# Substitutions in a minibinder against protein phosphatase PrpC

The target is protein phosphatase PrpC from Peptostreptococcaceae: MRYEALSDIGNVRKVNEDFLGAELLDVSGKLTGIFVIADGMGGHNKGELASKIAVENTIKLLKEKIARGCSAEDTAFVIESIIKSYEDSNSKIMQMASNNAEYKGMGTTLTTAVILHNKLYIGNVGDSRCYIFRENKLQRLTNDNSLVQELVFKGLITEDEARVHPQRNLITRAVGLDEVLKVDIYENEVAKGDQILLTTDGLASMITSEDIQNVLTSSKSITDNCLVLVEKAKSNGGSDNISIINILI

The starting minibinder is: QRKYHIYIFKFTDTIALFLIYDENENTFKLRVKDVNTGDFVERTITEEEYEEFKALFIEIVRERRR

Structure prediction before any mutation:
């Protein structure tokens, strides 16, 4: 298992409020990966702090829990570890905001991938995304916690209408804003040669899933994938921060 | 792909409540956890109980904040 990561401020924003982190662990002779990506929000650079806290805290807690010798049959343990890391990150961000009025309203998206043996565990809050690329096909594994995605699920608009909707940037869940947190958990199987892609919305807002799939299909390396994808997003406007983790199983 | 949706309610410094929906099995669980020890009890509940607990716990947690 190898990975590459890239975070770019983009063409318009003055601060990069995205944050990402990655850890590879050798647990009893088996390679485990922890990958976290966050898109911070709250204005006046408050989002930079929120995304950093969430990513660093999530990696720290997951690393500590998983380093104790987790097996592939410990699905409940991995899922509970993700949930605990999200709960703790939410509490830390809220606590900091309550102690300092300058940070009131700060929050972040949070998308976590834990790869252990042949399993992929995903935790998600917000509209950052996890995809799998297998057999030249890109599949999104996560659902956006966004207004437009709710409208699509209710049958009120189409996917095409969602892409151009006036409120397409409105998220419905974030870490750090509410004592009540709802976390979506996804469990998948993975195999050698699969690629996993974590991204903030700065990528998908600028290029289509078909564009992403075409880049990955024609790619020679995961390093090239990150560079090409960021460059394509910037060429198509680069209106937001752009962050990517590309993982080769 | 398996999908789970998990509400987390931090009730007190010592009690956390979880409402767990397993989308593939269409099952609902209530978990009550001691935050300090990590010990918990968990039981399967009905969809009706899940919706009732969800509404109740959201109200309680948010009102206690005020």
């Amino acid at each position: 298992m190898r990975y590459e990561a890239l975070s770019d401020i983009g063409n318009v924003r003055k601060v990069n409020e995205d944050f990402l982190g990655a850890e590879l662990l050798d647990v009893s002779g088996k390679l485990t990966g922890i990958f976290v990506i966050a898109d911070g929000m709250g204005g006046h650079n408050k989002g930079e702090l929120a995304s950093k806290i969430a990513v660093e805290n999530t990696i720290k807690l997951l690393k500590e829990k998983i380093a104790r010798g987790c097996s592939a049959e410990d699905t409940a343990f991995v899922i509970e570890s993700i949930i605990k890391s999200y709960e703790d990150s939410n509490s830390k961000i809220m606590q900091m905001a309550s102690n300092n009025a300058e940070y009131k309203g700060m929050g972040t998206t949070l998308t976590t991938a834990v790869i252990l043996h042949n399993k992929l565990y995903i935790g998600n809050v917000g509209d950052s995304r996890c995809y799998i690329f297998r057999e030249n096909k890109l599949q999104r594994l996560t659902n956006d916690n966004s207004l437009v995605q709710e409208l699509v699920f209710k049958g009120l608009i189409t996917e095409d209408e969602a892409r151009v909707h006036p409120q397409r940037n409105l998220i419905t869940r974030a870490v750090g804003l509410d004592e009540v947190l709802k976390v979506d958990i996804y469990e998948n199987e993975v195999a050698k040669g699969d690629q996993i892609l974590l991204t903030t919305d700065g990528l998908a807002s600028m290029i289509t899933s078909e564009d992403i799939q075409n880049v990955l299909t024609s790619s020679k390396s995961i390093t090239d994938n990150c560079l090409v994808l960021v460059e394509k997003a910037k060429s198509n406007g680069g209106s937001d921060n752009i962050s990517i983790i590309n993982i080769l199983i | 792909q398996r999908k789970y949706h998990i509400y987390i309610f931090k009730f007190t410094d010592t009690i956390a409540l979880f409402l767990i929906y397993d989308e593939n099995e269409n099952t609902f669980k209530l978990r009550v956890k001691d935050v300090n020890t990590g010990d918990f009890v968990e039981r399967t509940i009905t969809e009706e109980e899940y919706e009732e607990f969800k509404a109740l716990f959201i109200e309680i947690v948010r009102e206690r904040r005020r």

All structures and binding effects here are computed, not measured.

## Round 1: A16L

Binder A16, on the second strand, only grazes target E87. Should we expect A16L to improve the binder?

Yes, improvement is expected, and the substitution is kept. Leucine rests against E87, probably because it reaches across a gap to the target helix that alanine leaves open.

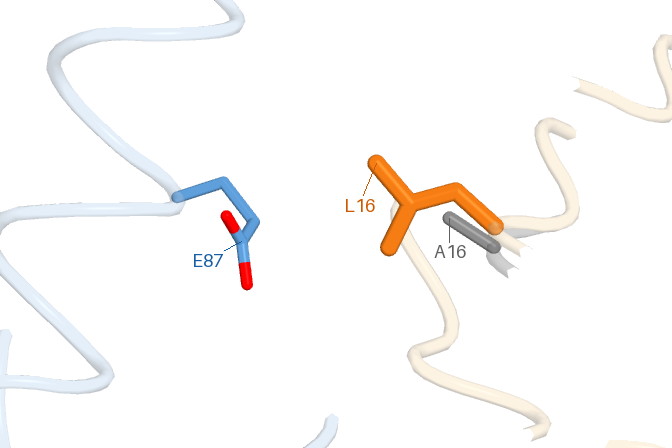
A16L beside target E87, with the old side chain gray, the new one orange and the target blue. Each close-up shows one of several predicted models, with close polar atoms joined by dashes; the text follows the consensus of the predictions, so the two can differ.

## Round 2: Q1L

The binder's terminal Q1 lies against target Y186 and N188, hydrogen-bonding to N188 and the L141 backbone. How would Q1L change engagement?

Predicted engagement weakens, so Q1 stays. Leucine touches all three residues, but the hydrogen bonds are gone, and nonpolar contact apparently cannot replace them.

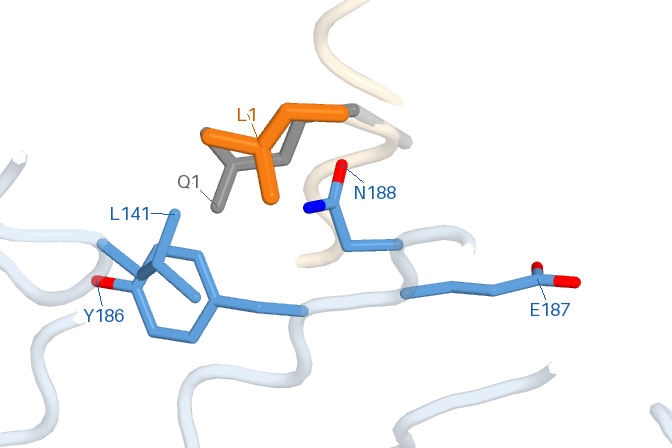
Q1L with target L141, Y186, E187 and N188.

## Round 3: I6A

On the binder's first strand, I6 touches target I83 and pairs its backbone with target V183. Say we make I6A: gain, loss or no real change?

A large predicted loss. Alanine keeps both contacts, but binder I8 loses its backbone bond to target L181, and other contacts shift. A methyl group probably underfills the space beside I83, unsettling the strand.

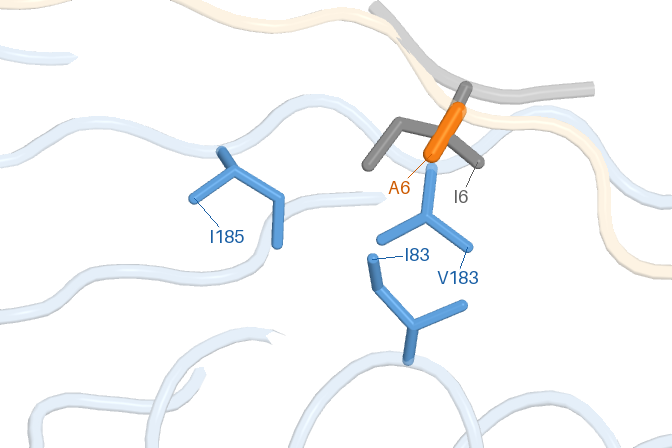
I6A with target I83, V183 and I185.

## Round 4: R2V and R62I

The binder's first-strand R2 touches target E187 and pairs with its backbone, while helical R62 has no lasting partner. Do R2V and R62I together help, hurt or make no difference?

They hurt predicted binding badly and are dropped. The variant cannot be placed reliably on the target, so contacts offer no explanation, and neither substitution can be singled out.

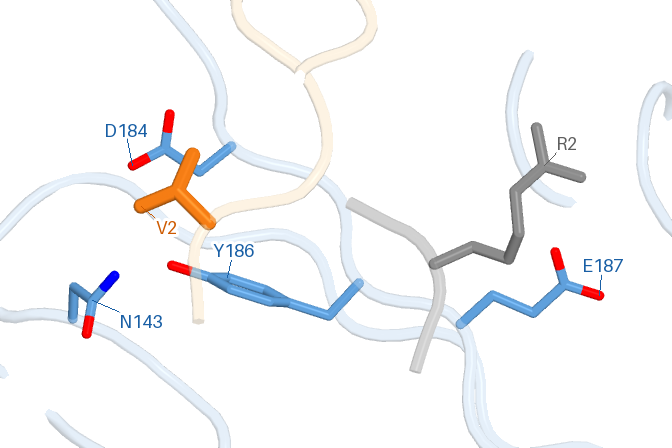
R2V, overlaid on the earlier pose, with target N143, D184, Y186 and E187.

## Round 5: I6V

Binder I6 still sits against target I83, its backbone bonded to V183. Should we expect improvement from I6V?

No, expect a decline, though milder than with alanine. Valine retains both contacts, but binder Y4 loses touch with target I79. The trend from isoleucine through valine to alanine suggests that position 6 needs nonpolar bulk.

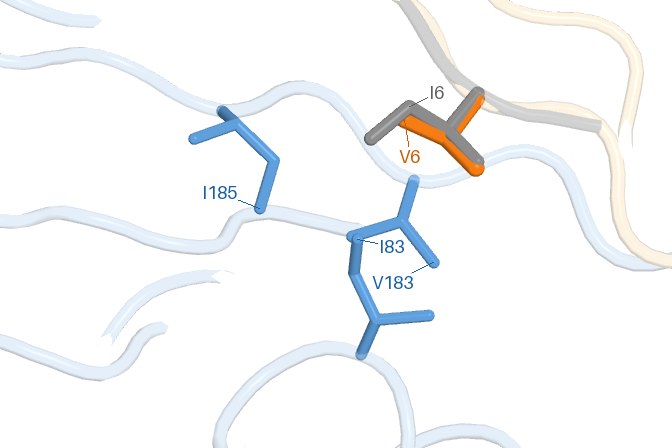
I6V with target I83, V183 and I185.

## Round 6: R65A

Near the end of the binder's helix, R65 brushes target L177, D178 and E179. What would R65A do to engagement?

Modelled engagement is about unchanged, and the best design so far retains R65. Alanine makes no lasting contact, suggesting that the arginine contributes little despite the acidic residues nearby.

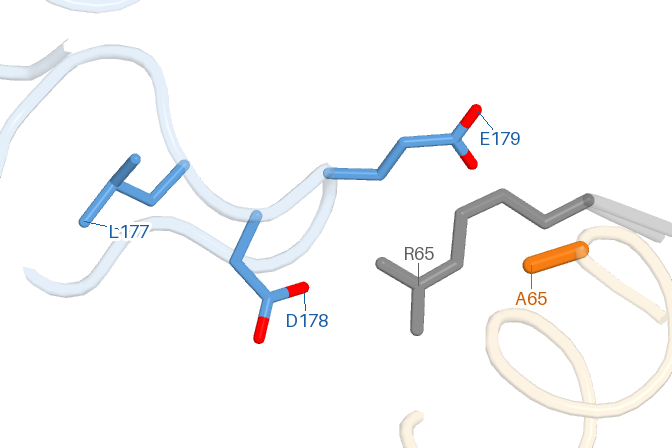
R65A with target L177, D178 and E179.

## Round 7: Y7L and F9M

On the binder's first strand, Y7 lies against target V180 and K182, and F9 against V180. Would Y7L with F9M bring a gain, a loss or no real change?

A computed loss, so both aromatics stay. The replacements touch the same residues. Flat rings may cover this surface better, though the two effects cannot be separated.

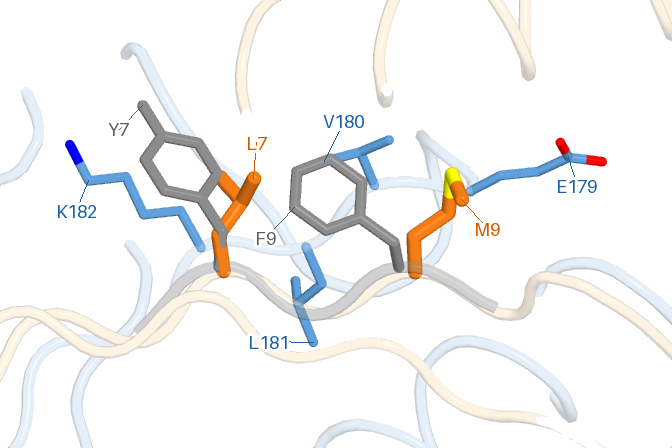
Y7L and F9M with target E179, V180, L181 and K182.

## Round 8: Y7I and I8F

Binder Y7 covers target V180 and K182. Its neighbour I8 touches target I83, E87 and L181, pairing with the L181 backbone. How would you rate Y7I with I8F: helpful, harmful or neutral?

The pair is predicted to hurt. I7 keeps the tyrosine's partners, while F8 meets target I83, K84 and E87 but loses L181, backbone bond included. The bulky ring may pry the strands apart, although Y7I could also contribute.

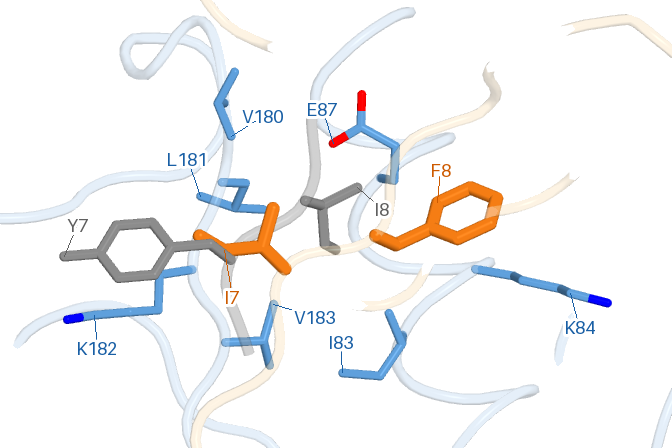
Y7I and I8F with target I83, K84, E87 and V180 through V183.

## Round 9: Q1E

Binder Q1 bridges the target's L141 backbone and N188 while resting on Y186. If we introduce Q1E, should the binder improve?

No, expect a steep decline. Only the hydrogen bond to N188 survives. Glutamate resembles glutamine in shape, but its side chain cannot donate a hydrogen bond, and its charge is probably costly to shield from water here.

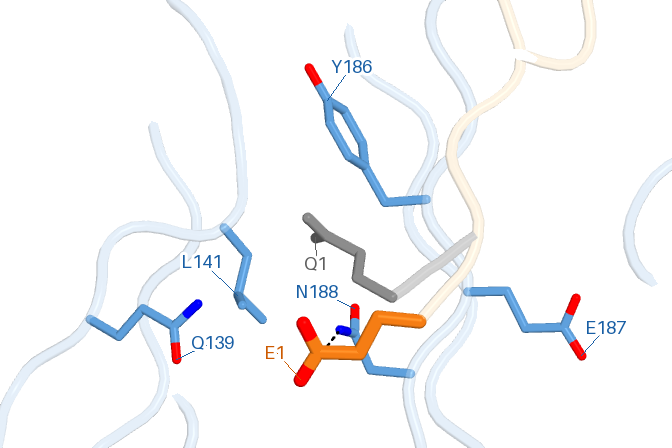
Q1E with target Q139, L141, Y186, E187 and N188.

## Round 10: I8V and V35I

Binder I8 contacts target I83, E87 and L181, while V35, in a binder loop, skims target K84. How would I8V with V35I change engagement?

Predicted engagement strengthens, and both join A16L in the best design so far. V8 preserves its partners and the L181 backbone bond, while I35 has no lasting contact. Binder F9, K10 and F18 gain contacts with target E179, E87 and E80, respectively. The smaller valine may let the sheet settle, but neither substitution is tested alone.

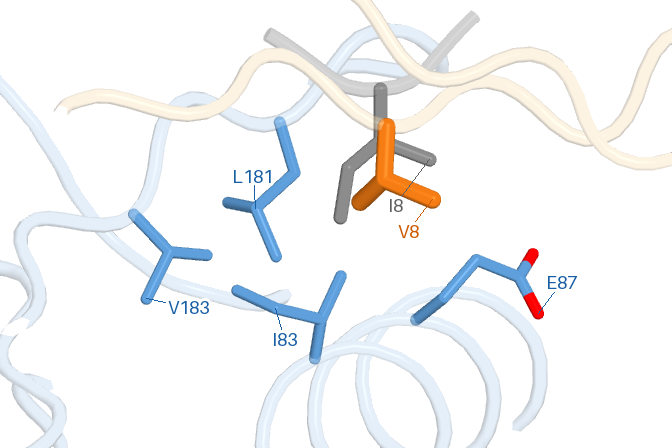
I8V with target I83, E87, L181 and V183.

## Round 11: F9R and L16V

Binder F9 now lies on target E179 and V180, and binder L16 on target K84 and E87. Say we introduce F9R and L16V: gain, loss or no real change?

A large predicted loss. R9 forms a salt bridge with E179 and still touches V180, but V16 hardly reaches E87, and binder Y7 leaves V180. The new charge pair apparently cannot offset the lost packing, and either substitution may be responsible.

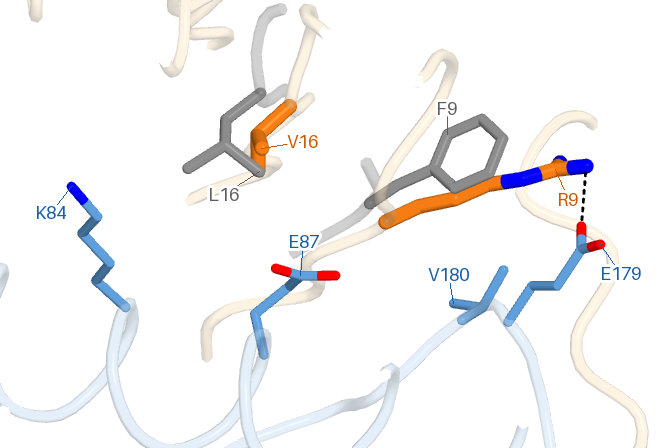
F9R and L16V with target K84, E87, E179 and V180.

## Round 12: F9L and R64L

Binder F9 covers target E179 and V180, while R64, on the binder's helix, forms a salt bridge with E179. Is F9L with R64L helpful, harmful or neutral?

Harmful, by prediction. L9 keeps both partners, but L64 makes no lasting contact. The cost could come from the missing salt bridge, the missing ring or both.

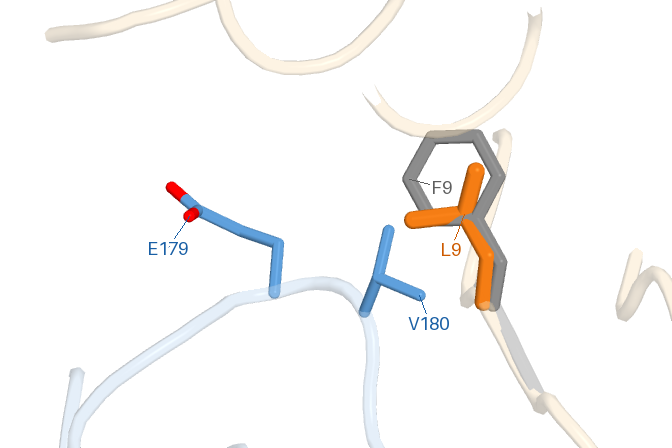
F9L with target E179 and V180.

## Round 13: R2L and K33L

Binder R2 pairs with the backbone of target E187. K33, on the binder's third strand, forms a salt bridge with target E80 but sits near the target's positive K84. Should we expect improvement from R2L with K33L?

No, a decline is expected. L2 keeps the backbone bond and L33 touches E80 and K84, but the salt bridge disappears, as does that between binder R64 and target E179. These losses may outweigh any relief of repulsion, though R2L's share is unknown.

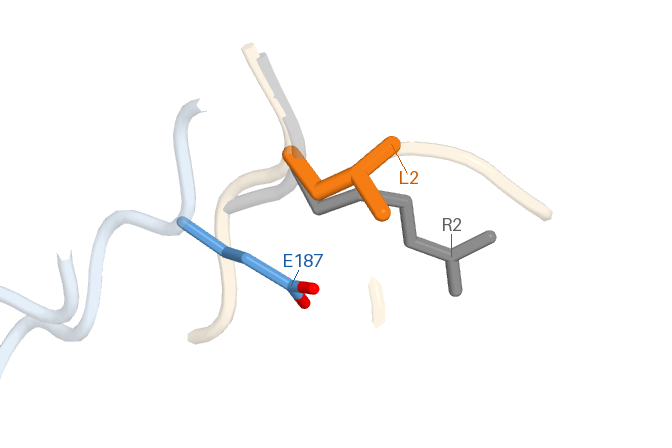
R2L with target E187.

## Round 14: D34S and V61A

The binder's third-strand D34 has no lasting target contact, and its helical V61 touches target E179. How would D34S with V61A affect engagement?

Modelled engagement strengthens, and both are kept. S34 still has no partner and A61 still touches E179, so the contacts do not explain the gain.

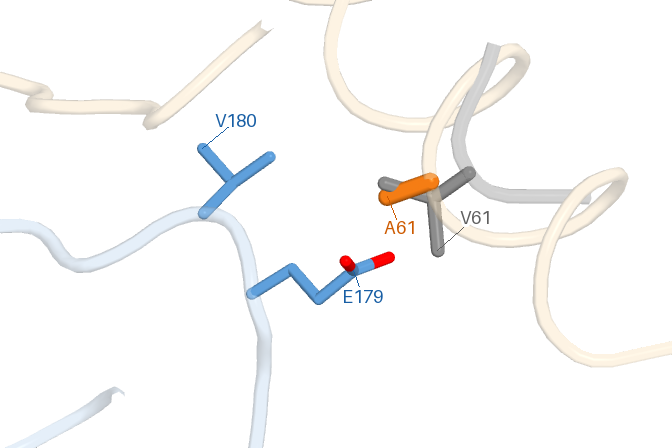
V61A with target E179 and V180.

## Round 15: R2M and I6S

Binder R2 and I6 pair with the backbones of target E187 and V183, and I6 leans on target I83. Would R2M with I6S mean a gain, a loss or no real change?

A large predicted loss, with no reliable bound arrangement. Small, polar serine is a plausible cause, given the earlier results at position 6, but R2M may contribute.

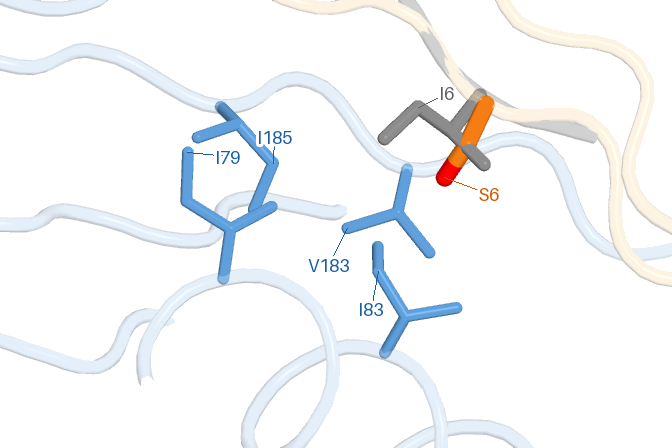
I6S, overlaid on the earlier pose, with target I79, I83, V183 and I185.

## The design with I8V, A16L, D34S, V35I and V61A

The overall best design has a confidently modelled interface and is predicted to be far better than the start: QRKYHIYVFKFTDTILLFLIYDENENTFKLRVKSINTGDFVERTITEEEYEEFKALFIEIARERRR

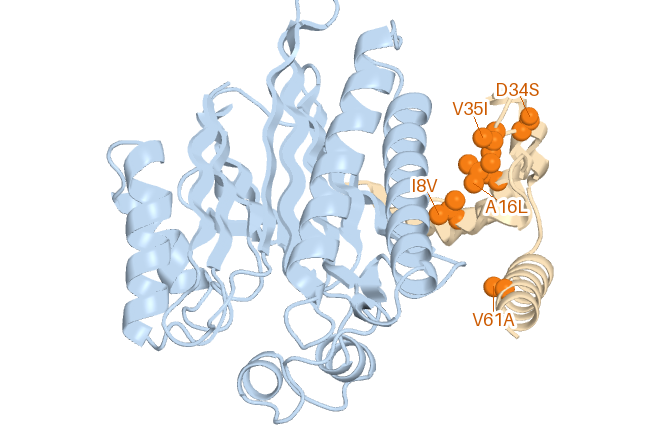
The final complex, with the target pale blue, the binder pale orange and the substituted side chains as orange spheres.

## What PrpC wants from a binder

The predictions favor a strand that extends the target's sheet, with binder positions 2, 4, 6 and 8 pairing with target E187, I185, V183 and L181. Along it, they favor a neutral amide at position 1, isoleucine's bulk at 6 and a compact branched residue at 8. Aromatics at 7 and 9 cover target V180, and leucine at 16 reaches the target helix. Binder R31 and K33 offer positive charges to target E80, as R64 does to E179. The preferences at 7, 8, 9, 33 and 64 rest on paired substitutions, and R31 is untested.

The predictions argue against leucine or glutamate at binder position 1 and against shrinking position 6. More tentatively, they disfavor a large ring at 8, replacing R2, and giving up the aromatics at 7 and 9 or the salt bridges.